An arginine on a β-strand, flanked by methionines, marks the binding site on the target, a coenzyme Q-binding protein COQ10 START domain-containing protein from unclassified Theionarchaea. The site also takes in aromatic residues, acidic groups and a largely hydrophobic helical stretch. The binder was a helical minibinder of 78 residues. Every structure and binding outcome described here was computed, and none came from experiment.

Target sequence: MARIEKTVEIKAPVEKVYAFCSDIDGYVRFMKGAKEIKTTGDTTAHWIMEMVGRTMEFDTEMTENIENKKIAWKSLGDFVAKGSWGFEPTAEGTEVQMVMDYEIPGVLGKIFDKIKVSKETEKDMESSLQRLKQLLET

Starting design: MSSKANFIFVLVRAMIPSLDYDDLKELHRAFRKYLLEQARKSGKKEEYLKLFKELEEEFEKAFKKLEKKYEKKKKKKR

Predicted starting complex, target first:
Amino acid sequence: MARIEKTVEIKAPVEKVYAFCSDIDGYVRFMKGAKEIKTTGDTTAHWIMEMVGRTMEFDTEMTENIENKKIAWKSLGDFVAKGSWGFEPTAEGTEVQMVMDYEIPGVLGKIFDKIKVSKETEKDMESSLQRLKQLLET
Amino acid sequence: MSSKANFIFVLVRAMIPSLDYDDLKELHRAFRKYLLEQARKSGKKEEYLKLFKELEEEFEKAFKKLEKKYEKKKKKKR
Repeated sequence: MARIEKTVEIKAPVEKVYAFCSDIDGYVRFMKGAKEIKTTGDTTAHWIMEMVGRTMEFDTEMTENIENKKIAWKSLGDFVAKGSWGFEPTAEGTEVQMVMDYEIPGVLGKIFDKIKVSKETEKDMESSLQRLKQLLET
Repeated sequence: MSSKANFIFVLVRAMIPSLDYDDLKELHRAFRKYLLEQARKSGKKEEYLKLFKELEEEFEKAFKKLEKKYEKKKKKKR
């Protein structure tokens, strides 16, 4: 499993930040590369993402939802990934952590231990978090 | 093409711009071996052969780009 994690401070109460991140239908407003992100059931969602010239479609299922503390999900099907939001109140608002874990094919894993994750992918996550911050601090 | 195959393409293509020549060669060898193995295993042959072809084109472009970069550097030696 490869992991990317980023944090951002958002000047808003934790309840507001958590509520916004609980609304999966709103993710298209800030997720970099998103074409469509929408709920499909009580705990499931469908994602259509454009990444590096390729369209990716996948479904997710929510695995944790702890009010004002954590939201987590996993991909369904042959693309194996997990994601989560962590929320922590601070003196000035809320610290938000976004984590993504994804499976790398075993034969490529040896080369991945040598080669670091692309800075472009980290930039896309950071861009998404800055957009989220803007939406919540209005 | 499956979500996994599309993800592999995205992953490799995202890595290529940041690789030097030796790392690009190493990634290319690992990827070719993996895809040819998957293509040999029946049931997903066409999918992996298509992915192999698409990524071979990306590797060729990347190698040509690195070769041009080194040739320009050699011409500035004066």

Mutated positions always belong to the binder, and their partners to the target.

## Step 1: K4→D/L19→F

K4, in helix 1, lay against target D78 and hydrogen-bonded to it through its backbone, while L19, in the following loop, rested on I115. Computed binding went down, and no reliable complex was predicted. An aspartate might repel D78, or phenylalanine might crowd I115, but the effects could not be separated.

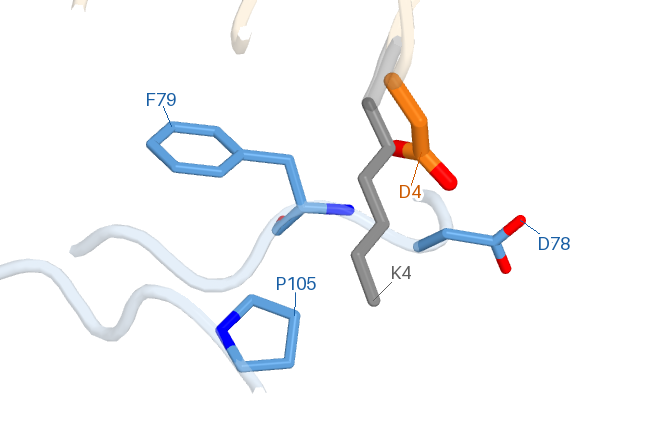
K4→D near target D78, F79 and P105, with the old side chain gray, the new one orange and target residues blue. Dashes in these pictures mark polar contacts in a single prediction; the text follows the consensus of the predictions, so the two can differ.

## Step 2: L11→F/M15→I/L19→Q

In helix 1, L11 grazed target Y102 and F112, and M15 lay on F112 and I115, the latter shared with L19. Together these mutations lowered computed binding. The binder could not be placed with confidence, so disruption of this hydrophobic patch was only a possible cause.

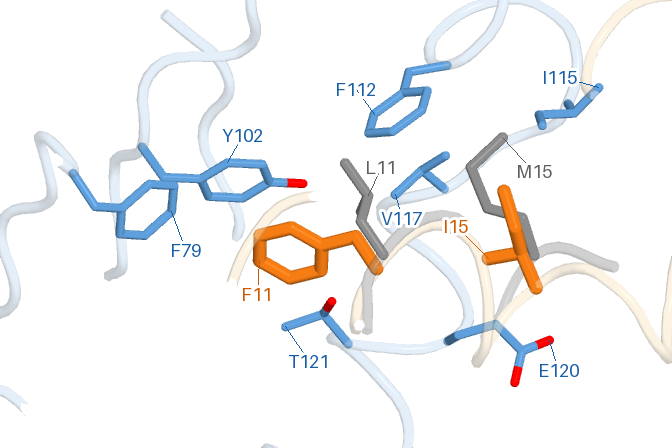
L11→F/M15→I with target Y102, F112, I115 and V117.

## Step 3: S2→F/F9→L

S2, near the N-terminus, hydrogen-bonded to target D78, and F9 in helix 1 leaned on R54. Computed binding fell. The predicted arrangement was uncertain, though losing either the hydroxyl or an aromatic ring suited to arginine could have mattered.

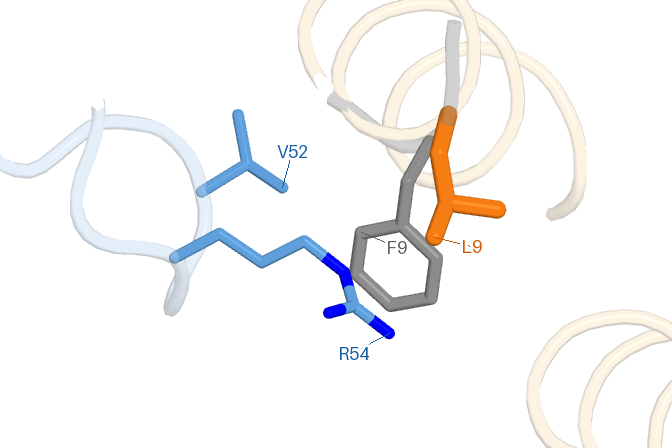
F9→L beside target V52 and R54.

## Step 4: A14→H

A14, in helix 1, only brushed target V52 and S118. With histidine, computed binding stayed about level, and the mutation was not kept. H14 reached V52 and E120, suggesting room for a larger side chain but little reward for bulk alone.

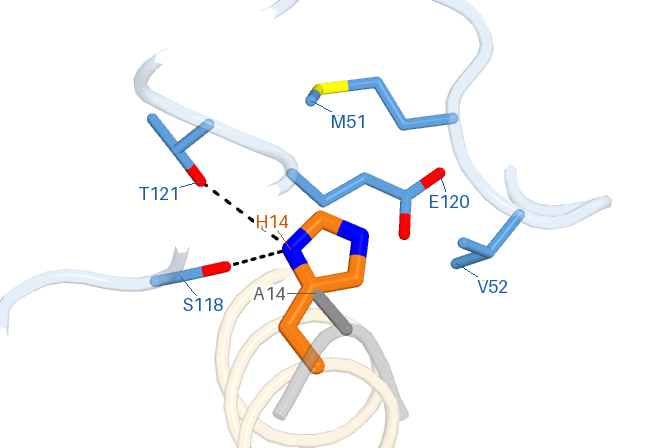
A14→H near target V52, S118 and E120.

## Step 5: L27→H

L27, in helix 2, sat against target I111. Computed binding hardly moved, and leucine was retained. H27 found no lasting partner, the L19–I115 contact and D23–K114 salt bridge disappeared, and K4 gained target P105. These contacts did not explain why the losses cost so little.

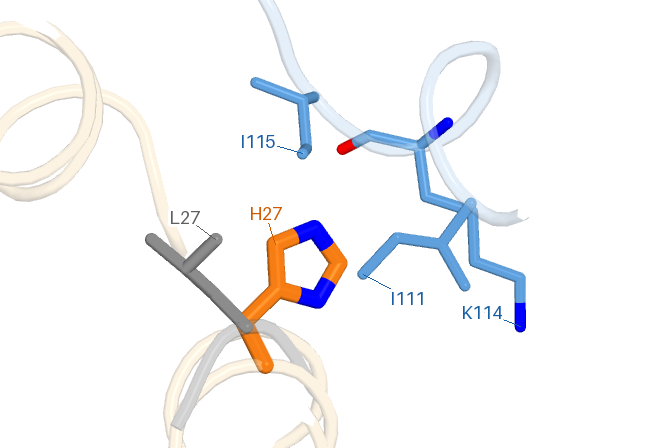
L27→H facing target I111, K114 and I115.

## Step 6: R13→K/E26→R

R13 in helix 1 touched target V52, while E26 in helix 2 lay on I111 and formed a salt bridge with K114. The pair left computed binding essentially unchanged and was dropped. K13 added a hydrogen bond to the V52 backbone, whereas R26 put positive charge near K114. The effects may have cancelled, or both may have been small.

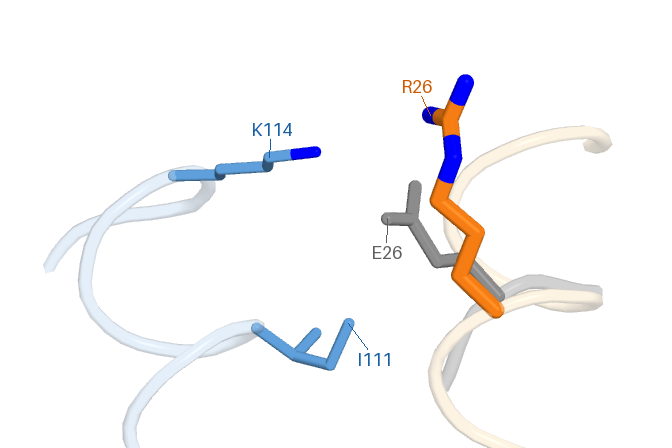
E26→R beside target I111 and K114.

## Step 7: F7→M/I8→L

In helix 1, F7 nestled among target M56, F79 and Y102, and I8 touched P105. Computed binding declined, with no dependable model of the complex. Methionine may have filled the aromatic pocket less well, although I8→L could also have been responsible.

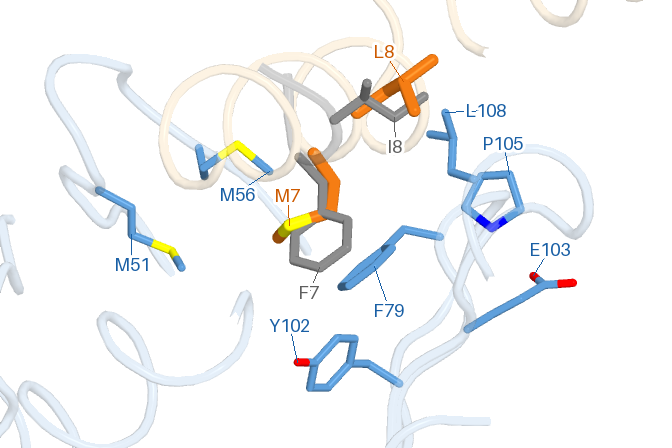
F7→M/I8→L with target M56, F79, Y102 and P105.

## Step 8: K4→Y

K4 had target D78 as its only partner. Tyrosine raised computed binding, making this the best design so far. Y4 spread across D78, F79, E103 and P105 and hydrogen-bonded to the E103 backbone. L11 and V12 also settled against target V117 and F112, respectively, while N6 lost its hydrogen bond to R54. The broad ring probably covered this partly nonpolar surface better than a flexible lysine.

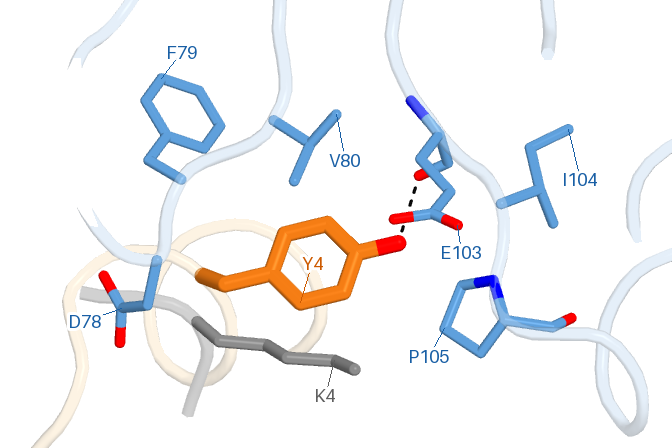
K4→Y among target D78, F79, E103 and P105.

## Step 9: L11→M/A14→R

L11 now lay on target F112 and V117, and A14 on E120. Computed binding went up again, and both mutations were carried forward. M11 contacted Y102 and V117. R14 lay against V52 and E120, hydrogen-bonded to the E120 backbone and formed salt bridges with E120 and D124. Charge pairing that the shorter, mostly neutral histidine had not supplied was a plausible reason, but M11 may have contributed.

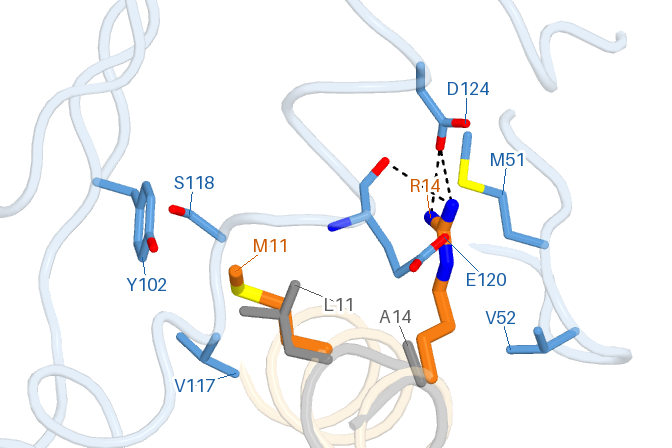
L11→M/A14→R with target V52, Y102, V117, E120 and D124.

## Step 10: S3→A

S3, at the start of helix 1, hydrogen-bonded to the backbone of target E57. Computed binding held steady, and serine stayed. A3 only skimmed the nearby surface, implying that the hydrogen bond added little.

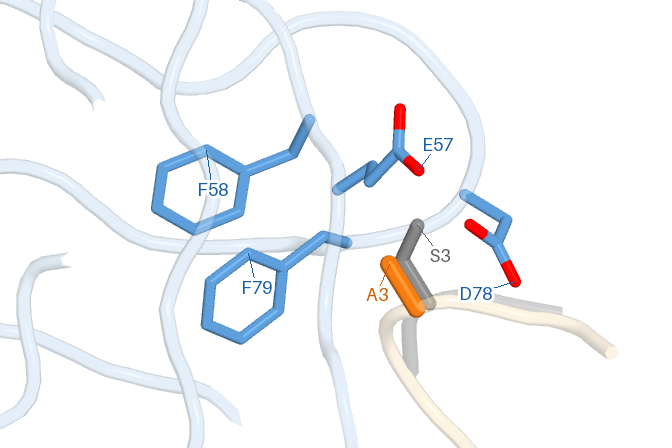
S3→A near target E57, F58, D78 and F79.

## Step 11: M11→V/L27→W

M11 touched target Y102 and V117, and L27 now fitted against I111, F112 and I115. Computed binding dropped sharply, and no trustworthy binding mode emerged. Tryptophan may have been too large for this patch, or valine too short and too poor a helix former.

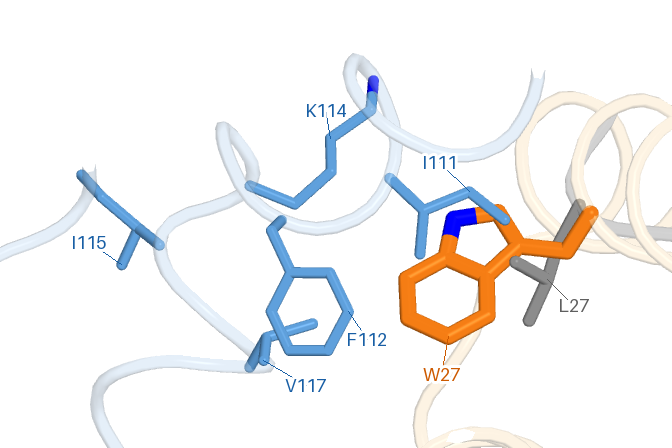
L27→W facing target I111, F112 and I115.

## Step 12: Y4→P/F7→L/L51→V

Y4 covered target D78, F79, E103 and P105, F7 contacted M56, F79, M100 and Y102, and L51 in helix 3 grazed R54. The combination sent computed binding down. P4 kept only D78, L7 kept M56 and F79, and V51 had no stable partner. S2 and S3 also lost their hydrogen bonds. Removing both rings probably left the site underfilled, and proline may have shifted the start of the helix.

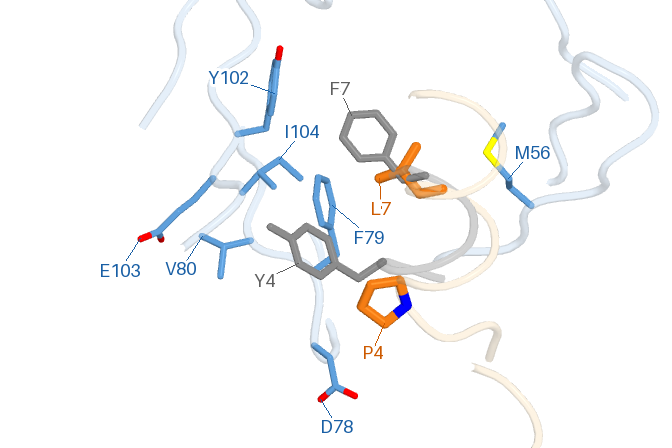
Y4→P/F7→L with target M56, D78, F79, Y102 and E103.

## Step 13: M11→Q/Y34→E

M11 lay on target Y102 and V117, and Y34 in helix 2 on P105, V107 and L108. Computed binding rose, and this became the best design so far. Q11 contacted F112 and V117, E34 retained only L108, and Y4 exchanged its E103 contacts for I104 and a backbone hydrogen bond to D78. The contacts offered no clear reason why more polar residues helped on a nonpolar surface.

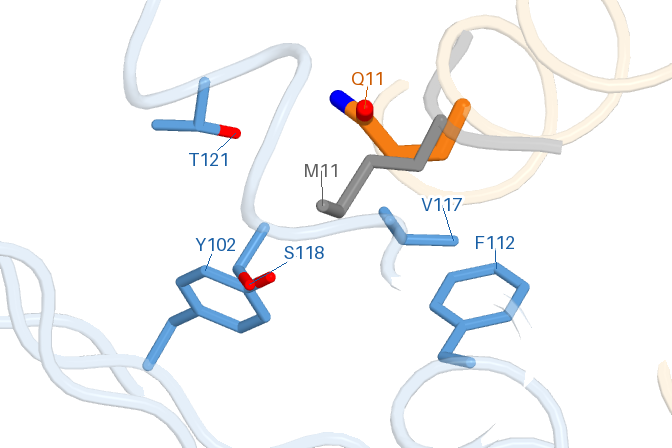
M11→Q near target Y102, F112 and V117.

## Step 14: L19→A/E34→Y

L19 rested on target I115, and E34 on L108. Computed binding was lower with this pair. A19 no longer held the target, while Y34 recovered P105 and V107, and Y4 shifted back toward E103. Either the lost leucine contact or the restored tyrosine could have caused the decline.

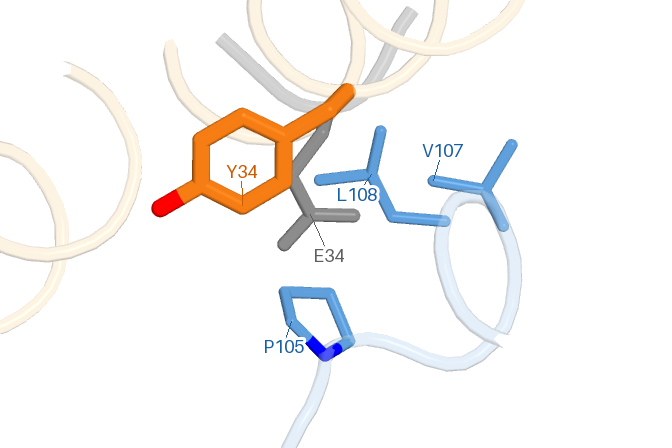
E34→Y beside target P105, V107 and L108.

## Step 15: F7→W/L27→V

F7 sat among target F79, Y102 and I104, and L27 against I111, F112 and I115. Computed binding decreased. W7 kept those pocket contacts and added F112, but V27 scarcely reached I111 and I115, and A30 lost target L108. Helix 2 may have loosened, though histidine at position 27 had been tolerated earlier, so strain from tryptophan remained possible.

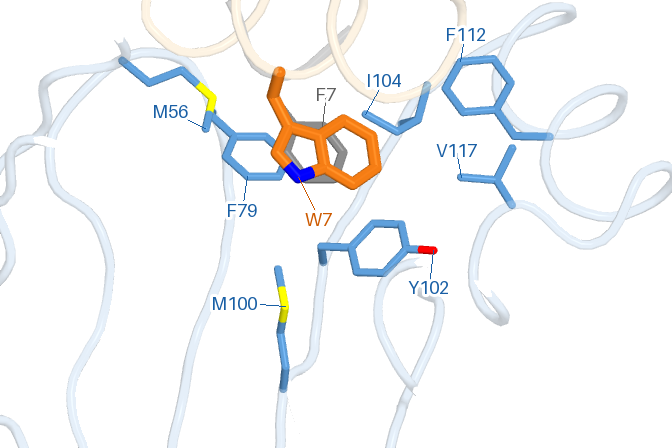
F7→W among target F79, Y102, I104 and F112.

## Step 16: V10→I/S18→L/L51→E

In helix 1, V10 touched target M51, V52, R54 and M56, and S18 had no regular partner. Binder L51 lay on R54. Computed binding went up, and all three mutations were kept. I10 retained only R54, L18 reached E120, E51 formed a salt bridge with R54, and F7 regained M56. The new charge pair and added leucine surface were plausible contributors, though neither was tested alone.

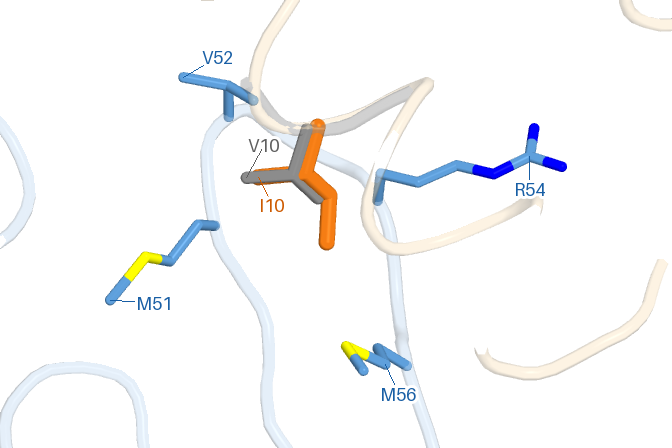
V10→I with target M51, V52, R54 and M56.

## The final design

Step 16 gave the best design overall, with a confidently modelled interface and computed binding far above the start. It carried K4→Y/V10→I/L11→Q/A14→R/S18→L/Y34→E/L51→E.

Final sequence: MSSYANFIFIQVRRMIPLLDYDDLKELHRAFRKELLEQARKSGKKEEYLKEFKELEEEFEKAFKKLEKKYEKKKKKKR

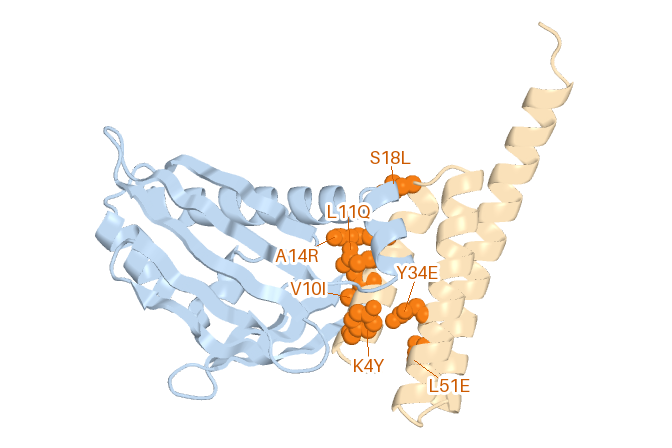
The final complex, with the target pale blue, the binder pale orange and side chains that differ from the start shown as orange spheres.

## What the target wants

The predictions favored aromatic residues early in binder helix 1, with tyrosine at position 4 over target D78, I104 and P105, and phenylalanine at 7 among M56, F79, Y102 and I104. Only Y4 improved computed binding as a lone mutation. Medium-sized hydrophobic residues at binder positions 8, 12, 15, 19 and 27 covered target L108, I111, F112 and I115, while glutamine suited position 11 when paired with E34.

Around that core, the favored designs matched charges, with arginine at 14 near target E120 and D124, and glutamate at 51 against R54, itself flanked by binder F9 and I10. Leucine at 18 added cover over E120. The S3 hydrogen bond and the salt bridges to target K114 appeared less important.

The predictions disfavored combinations that replaced F7, F9 or L19, put aspartate or proline at 4, or, most strongly, paired valine at 11 with tryptophan at 27. These cautions apply to the combinations, since none of those mutations was tried alone.